# Weighing Swaps in a Minibinder for Pyrimidine Dimer DNA Glycosylase

The target is pyrimidine dimer DNA glycosylase, and the binder is a 75-residue minibinder.

Target sequence: MRIWDIPPEKMCRQHLLGEHRELHALWSIITNNKKAYAHHPETLRWKGKLKALYLRHEALVEEMSKRGYKHHTPLDPALATGVAVQNEFVTTYEEQVRILKERGCDCRV

Starting binder sequence: GREELKEFLLSLVREMAKEEFKEGEEDLMEEFINFMEEFIEDLLRYGGDDETREELAEFLKEMFELFFKPFIAEQ

A model of the two together, with the target as the first chain:
Amino acid sequence: MRIWDIPPEKMCRQHLLGEHRELHALWSIITNNKKAYAHHPETLRWKGKLKALYLRHEALVEEMSKRGYKHHTPLDPALATGVAVQNEFVTTYEEQVRILKERGCDCRV
Amino acid sequence: GREELKEFLLSLVREMAKEEFKEGEEDLMEEFINFMEEFIEDLLRYGGDDETREELAEFLKEMFELFFKPFIAEQ
């Protein structure tokens, strides 16, 4: 489970759509206080930052729309509370770029 | 151990996928099962110490439903 810190327009189909699904998991884990994943680095990083996570979701959805992917799974904006900026990284932007290059996907990194 | 737990959870995913995907959707179903397998591997890497098998199965069913809706919408 990972929310990338890379602009959505640089992500390949697989990583863009996969991140969107995993963002929904993370949103549910935090908003419902799920026991599973409670100690996952992404859960810890995004706790208290649902506004920032909501904005990331909207950025993914905007890119999905530009590519013609359908989207019918909005987040509830009333739950988008807390800090509106994510500046705490599990891995650096440079390391994330290296991971994507090693995967050999069509990501533009 | 962990490998037995992974196979149990993956068997649940395969059963749920058979109920959700129709005849002729085998490639889509396999793509979704592969996504779920990666999710299970990550889940067991970072969790599972304090959860019973039944608690993990319930969580996985919730995540299956939560992932399935956007996966189908994207098609």
């Amino acid at each position: 489970m990972r929310i990338w810190d890379i602009p959505p327009e640089k992500m390949c189909r697989q990583h863009l759509l996969g991140e969107h699904r995993e963002l929904h998991a993370l949103w549910s884990i935090i908003t419902n206080n799920k026991k599973a994943y409670a100690h996952h680095p992404e859960t810890l990083r995004w706790k208290g930052k649902l506004k920032a996570l909501y904005l990331r979701h909207e950025a993914l959805v905007e890119e999905m729309s530009k590519r013609g992917y359908k989207h019918h799974t909005p987040l509830d904006p009333a739950l988008a509370t807390g800090v509106a900026v994510q500046n705490e990284f599990v891995t650096t932007y440079e390391e994330q770029v290296r991971i994507l290059k090693e995967r050999g996907c069509d990501c533009r990194v | 151990g962990r490998e037995e737990l992974k196979e149990f959870l993956l068997s649940l995913v395969r059963e749920m996928a058979k109920e959700e995907f129709k005849e002729g959707e085998e490639d889509l179903m396999e793509e979704f099962i592969n996504f779920m397998e990666e999710f299970i591997e990550d889940l067991l890497r970072y969790g599972g110490d304090d959860e019973t098998r039944e608690e993990l199965a319930e969580f996985l069913k919730e995540m299956f439903e939560l992932f399935f809706k956007p996966f189908i919408a994207e098609q």

Every structure and outcome here comes from computation; no assay has measured whether any of these designs binds.

## 1. F39Y, D42E, D50Q and L66Y

The starting design is the first incumbent. In its helix 2, F39 lies against the target's Y37, while the D42 side chain hydrogen-bonds to the backbone of target M1 and to the side chains of Y37 and H40. L66, in helix 3, rests on target H24. D50 sits in a loop with no lasting contact. What happens when all four change at once?

Computed binding goes down sharply, and the incumbent stays. The model does not settle on a trustworthy placement for this design, so its new contacts cannot be read. With four swaps made together, none can be singled out for blame.

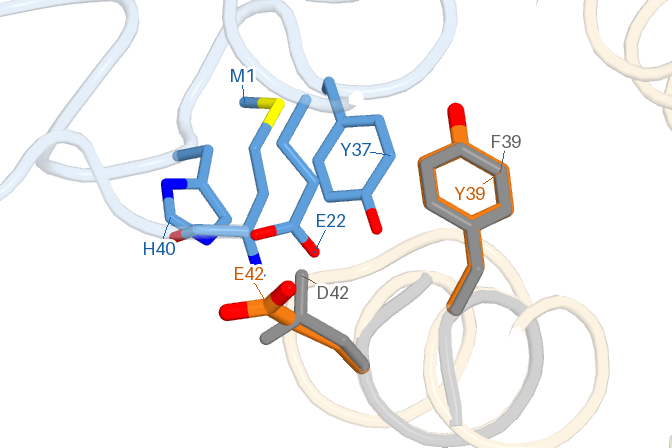
Close-up of D42E and F39Y, laid onto the earlier design's pose, with target residues M1, E22, Y37 and H40; the old side chains are gray, the new ones orange and the target's residues blue. Throughout, dashed lines are the polar contacts of just the one model drawn; some don't hold up in repeat predictions, and the text doesn't count them.

## 2. L66I

Binder L66 in helix 3 covers part of the target's H24. Isoleucine has the same number of carbons and the same greasy character, but branches closer to the backbone. Does so small a change of shape matter?

It does: this design outperforms the incumbent in silico and replaces it. I66 still rests on H24. Elsewhere, the binder's G47 gains a backbone hydrogen bond with target Y37, while Y46 loses its contact with P41 and K69 its contact with T73. This mixed exchange does not clearly explain the gain.

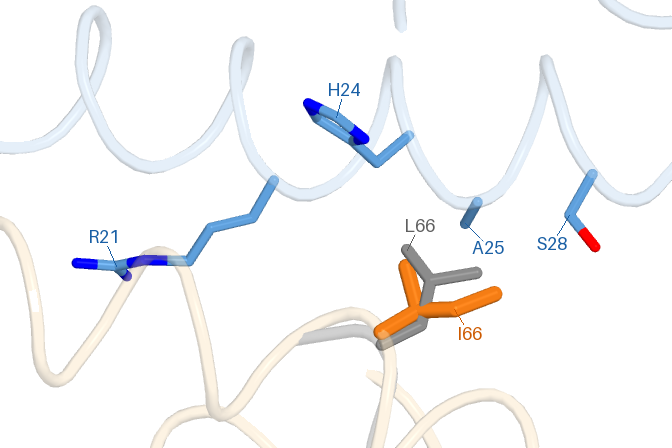
Close-up of L66I with target residues R21, H24, A25 and S28.

## 3. F71L

Near the end of helix 3, binder F71 lays its aromatic ring against the target's R21. Can leucine, also greasy but smaller and without a ring, do the same job?

Here it cannot. The modelled interface deteriorates badly, and the incumbent is kept. L71 has only a faint contact with R21, probably because it offers less surface than phenylalanine. The binder does pick up contacts elsewhere, among them D42 with H40 and P70 with H20, but the prediction falls all the same.

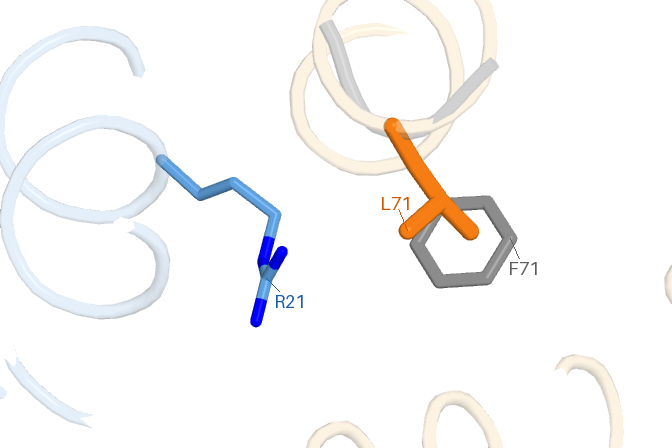
Close-up of F71L with target residue R21.

## 4. E62P

E62, in helix 3 of the binder, forms a salt bridge with the target's K34. Proline has no charge and tends to disturb a helix. How does the design respond?

It underperforms in silico by a wide margin, leaving the incumbent in place. P62 makes no lasting contact with the target, and the binder's E55 also loses its salt bridge with K35. The likely reason is the loss of negative charge beside a lysine, perhaps with some strain in the helix.

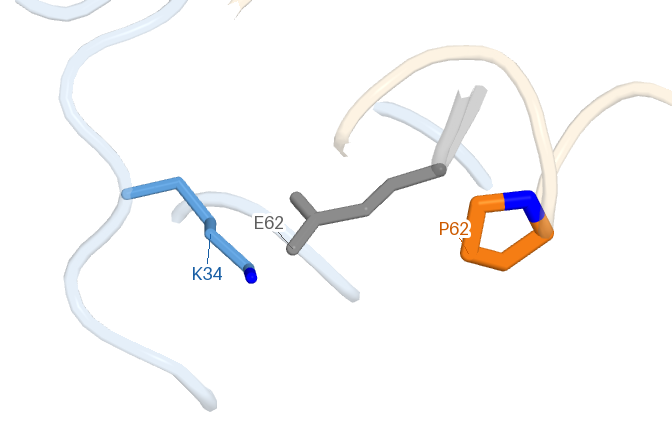
Close-up of E62P with target residue K34.

## 5. E62K

The same binder position is tested again, with the same starting contact: E62 paired with target K34. This time the replacement carries a positive charge. What should a lysine do when it faces another lysine?

Computed binding again goes down by a large step, so the swap is dropped. K62 has no lasting contact with the target, as expected if two positive charges repel each other. The backbone hydrogen bond between the binder's G47 and target Y37 disappears too.

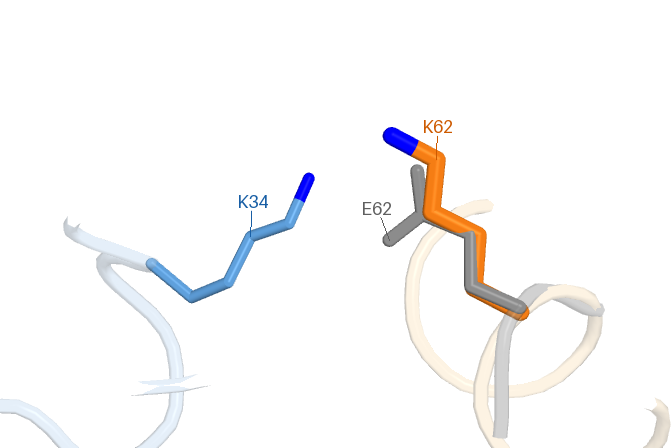
Close-up of E62K with target residue K34.

## 6. D42E

In the incumbent, D42 of helix 2 uses its side chain to hydrogen-bond to the backbone of target M1 and to Y37, which it also touches. Glutamate keeps the negative charge and adds one carbon of length. Is charge all that counts?

Apparently not, since the design ranks below the incumbent, which stands. E42 keeps the bond to the M1 backbone, trades its Y37 hydrogen bond for one to H40, and touches M1, Y37 and H40. That is no poorer a set of contacts, so the list alone does not explain the drop; the extra length may simply fit less well.

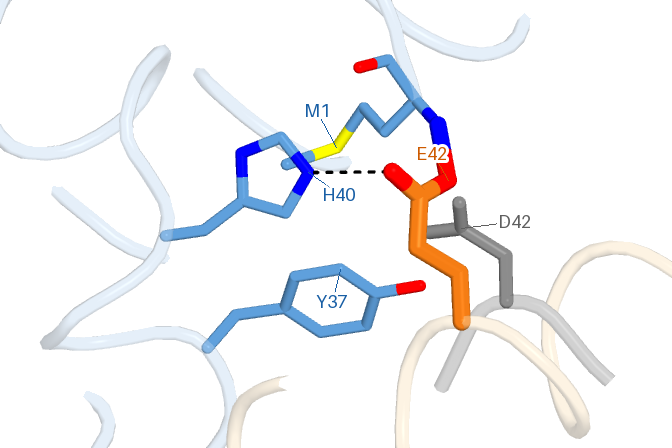
Close-up of D42E with target residues M1, Y37 and H40.

## 7. F35Q, D42M, L43K and E51W

Three of these binder residues lie in helix 2: F35 against target R21, D42 bonded to the M1 backbone and to Y37, and L43 touching Y37 while its backbone hydrogen-bonds there. The fourth, E51, is in a loop, where it touches K35 and A36 and hydrogen-bonds to the A36 backbone. Can the interface take all four swaps?

The modelled interface deteriorates severely, and the incumbent remains. The model again gives no placement firm enough to read contacts from. The set removes greasy side chains at 35 and 43 and negative charges at 42 and 51, but which loss matters most cannot be told.

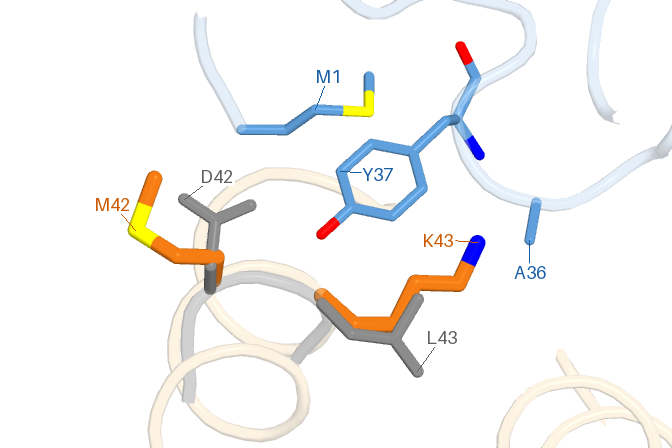
Close-up of D42M and L43K, laid onto the earlier design's pose, with target residues M1, A36 and Y37.

## 8. F59Y

F59, in helix 3 of the binder, touches four target residues: I29, K34, A36 and Y37. Tyrosine keeps the ring and adds one hydroxyl group. Is that a harmless addition?

Far from it: the design falls well short of the incumbent in silico and is set aside. Of the four contacts, only the one with A36 survives. The added polar group probably does not suit a place where a plain ring was well covered. L43 and G47 also lose their backbone hydrogen bonds with Y37.

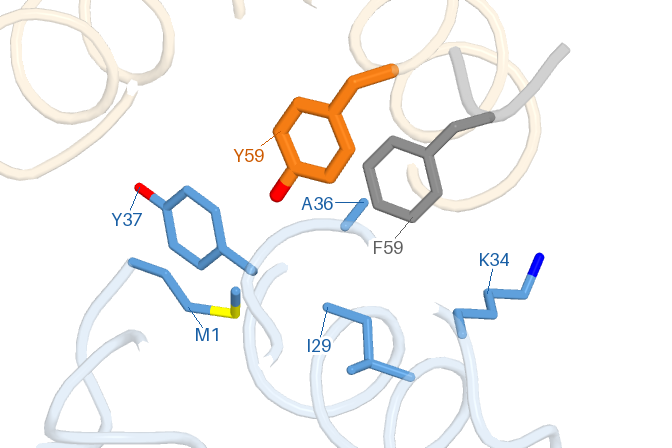
Close-up of F59Y with target residues M1, I29, K34, A36 and Y37.

## 9. F39V, L43Y, M63I and A73E

F39 and L43, both in helix 2 of the binder, touch target Y37, and the backbone of L43 hydrogen-bonds to it. In helix 3, M63 rests on A25 and A73 on H72. What does this mixed set do?

Computed binding goes down steeply, and the incumbent holds. V39 keeps only a trace of contact with Y37, while Y43 still touches it. I63 moves from A25 to Y37, and E73 reaches both H72 and T73. The smaller side chain at 39 is one plausible weakness, but the swaps were not separated.

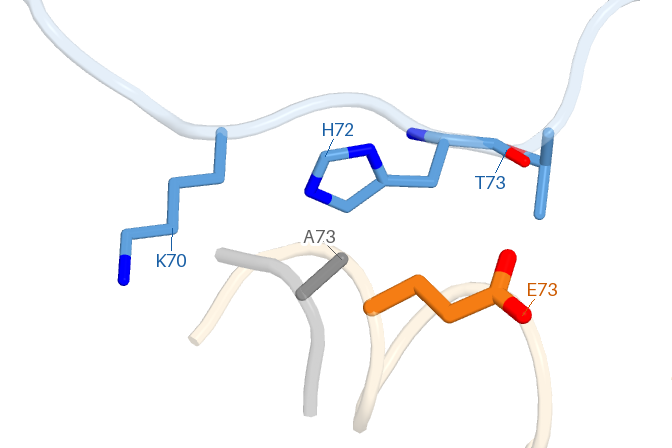
Close-up of A73E with target residues K70, H72 and T73.

## 10. F67Q

Binder F67, in helix 3, sits against the target's R21 and A25. Glutamine is polar and has no ring, though it can hydrogen-bond. Is that a fair trade?

Not by this prediction: the design ranks far below the incumbent, which is retained. Q67 touches and hydrogen-bonds to H24 instead, and the whole binder shifts on the target. A likely reading is that one new hydrogen bond does not make up for the greasy surface lost.

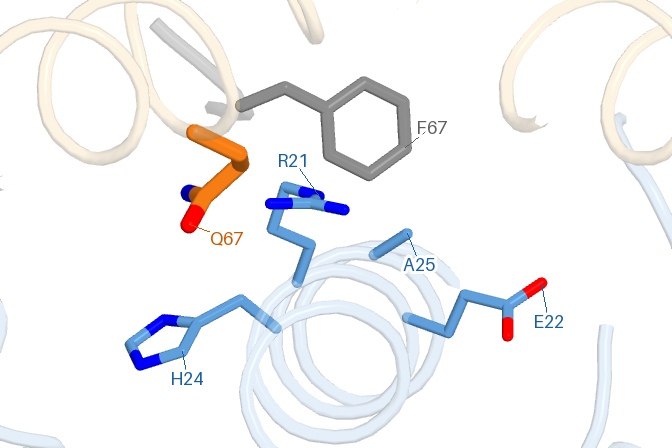
Close-up of F67Q with target residues R21, E22, H24 and A25.

## 11. P70V

Late in helix 3, binder P70 touches the target's R21 and T73. Valine is also small and greasy, but lacks proline's rigid ring. Does the binder gain from the change?

The modelled interface improves, and this design becomes the incumbent. V70 touches H20, R21, H24 and T73, twice as many target residues as before, which probably helps. The gain comes despite losses elsewhere, including the salt bridge between the binder's E55 and target K35.

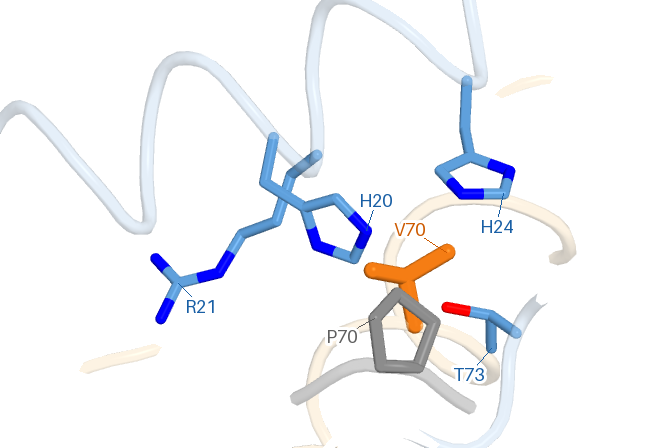
Close-up of P70V with target residues H20, R21, H24 and T73.

## 12. E51L, F67K, F71L and E74Q

In the incumbent, loop residue E51 rests on target A36. Three helix 3 residues change with it: F67 touches R21, E22 and A25; F71 touches R21; and E74 touches L17 and R21, hydrogen-bonds to H20 and forms a salt bridge with R21. F71L failed by itself earlier. How does it fare in this company?

The group outperforms the incumbent in silico and takes its place. L51 covers K35 and A36, K67 forms a salt bridge with E22 while touching A25, and L71 keeps its contact with R21. Q74 hydrogen-bonds to H20, R21 and the L17 backbone. Opposite charges at K67 and E22 may help, but the gain belongs to the set, not to any one swap.

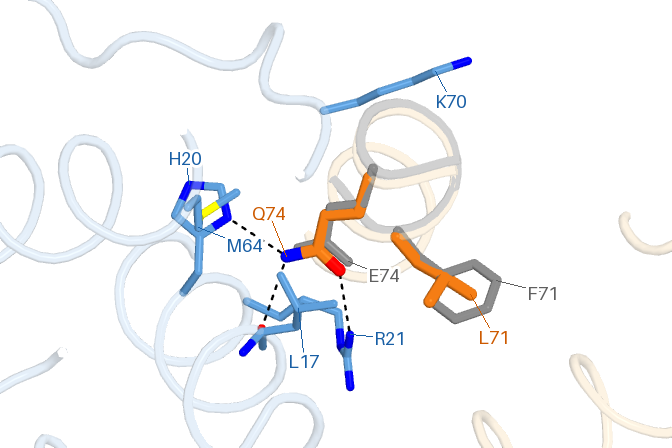
Close-up of E74Q and F71L with target residues L17, H20, R21, M64 and K70.

## 13. D42L

D42 in helix 2 of the binder now hydrogen-bonds through its side chain to the M1 backbone and to H40 of the target. Leucine is similar in size but greasy. Would it serve as well?

It underperforms, and the incumbent stays. L42 touches Y37 but can form no side-chain hydrogen bonds, so both of those links are gone. Losing them is the likeliest cause.

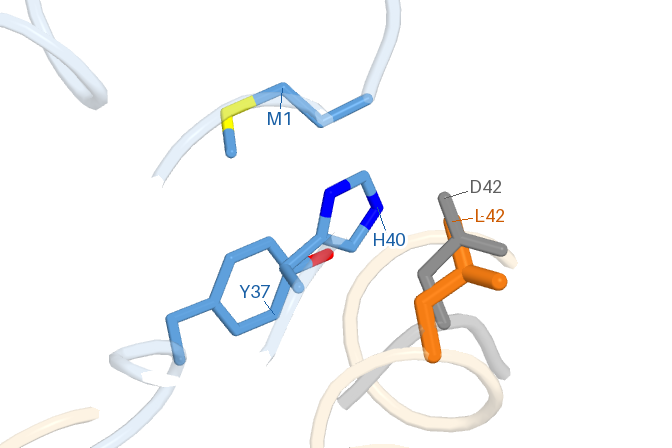
Close-up of D42L with target residues M1, Y37 and H40.

## 14. Q74L

Q74, near the end of helix 3 in the binder, hydrogen-bonds to target H20, R21 and the L17 backbone, and touches L17 and R21. What if a greasy side chain takes over?

Computed binding goes down, so Q74 is kept. L74 touches only L17. Without a polar group, it cannot replace the hydrogen bonds, which probably accounts for the drop.

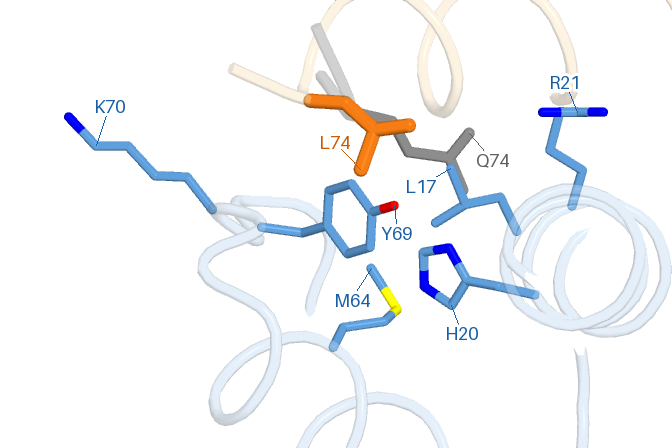
Close-up of Q74L with target residues L17, H20, R21, M64, Y69 and K70.

## 15. F39R

F39 in helix 2 of the binder rests on target M1 and Y37, and its backbone hydrogen-bonds to Y37. Arginine is long and positively charged, and target E22 is nearby. Could a salt bridge be worth more than the ring?

The salt bridge with E22 does form, and the backbone bond to Y37 survives, yet the modelled interface deteriorates and the incumbent is unchanged. R39 no longer touches M1 or Y37. The new charge pair seems not to repay that lost greasy contact.

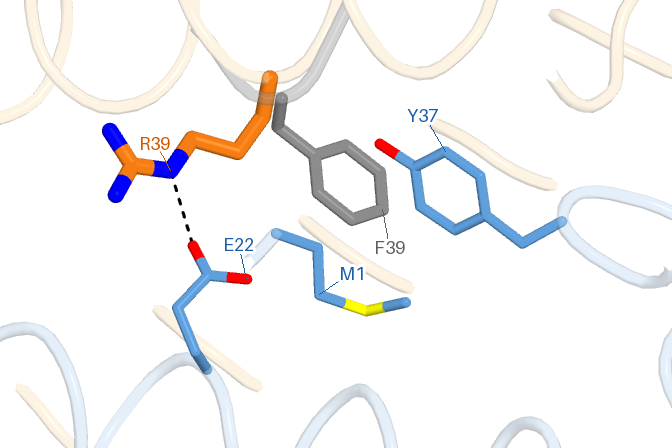
Close-up of F39R with target residues M1, E22 and Y37.

## 16. Q74F

Binder Q74 is tested once more, with the same hydrogen bonds to target H20, R21 and the L17 backbone at stake. Phenylalanine brings a broad aromatic ring. Can more surface make up for lost polarity?

The prediction says no: the design ranks below the incumbent. F74 reaches R13, L17 and Y69, but every hydrogen bond from this side chain is gone. As with a greasy side chain of any size here, the missing polar group is the probable reason.

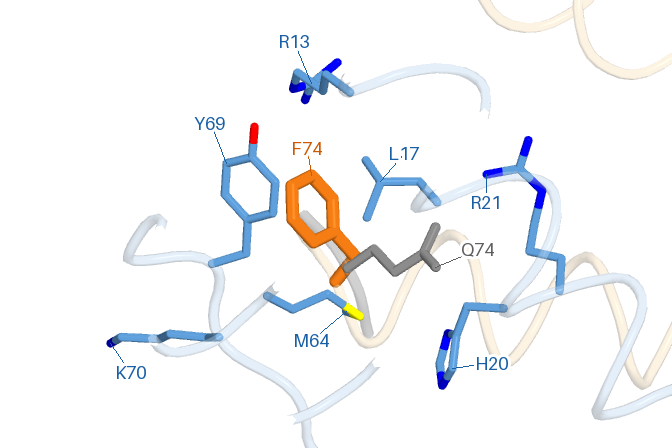
Close-up of Q74F with target residues R13, L17, H20, R21, M64, Y69 and K70.

## The overall best

The design from question 12 is the overall best, and is predicted to be far better than the start. It carries E51L, L66I, F67K, P70V, F71L and E74Q.

Final binder sequence: GREELKEFLLSLVREMAKEEFKEGEEDLMEEFINFMEEFIEDLLRYGGDDLTREELAEFLKEMFEIKFKVLIAQQ

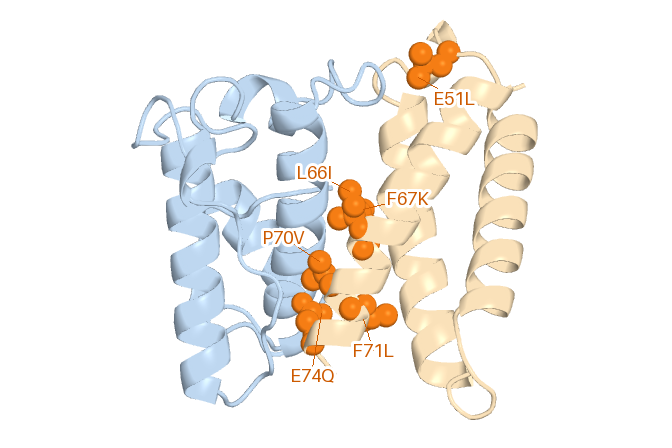
The whole final complex, with the target in pale blue, the binder in pale orange and the side chains that differ from the start shown as orange spheres.

## What this target wants from a binder

The predictions favor a binder that matches greasy surface and charge to the right places on the target. Around target Y37, they favor a plain phenylalanine at binder position 59, where even an added hydroxyl costs a great deal, and phenylalanine over arginine at 39. L43 also rests on Y37, but its replacements were tried only in groups.

Charge matters most clearly at 62, where glutamate faces target K34; proline and lysine both do far worse. At 42, aspartate is favored over both the longer glutamate and the greasy leucine, so polarity and length both seem to count near M1 and H40.

Along the end of helix 3, small branched greasy side chains are favored: isoleucine at 66, by target H24, and valine at 70, among H20, R21, H24 and T73. At 74, glutamine is favored over leucine and phenylalanine, which lose its hydrogen bonds; whether it beats the original glutamate by itself is untested.

Some positions stay in doubt. At 67, glutamine does poorly in place of phenylalanine, while lysine, facing E22, appears in the best design only as part of a group. At 71, leucine fails alone yet is accepted within that same group, so its worth seems to depend on its neighbors. L51 shares that uncertainty.

What the predictions advise against is placing a positive charge beside K34, adding polarity to the ring at 59, and giving up the side-chain hydrogen bonds at 42 or 74 for greasy surface.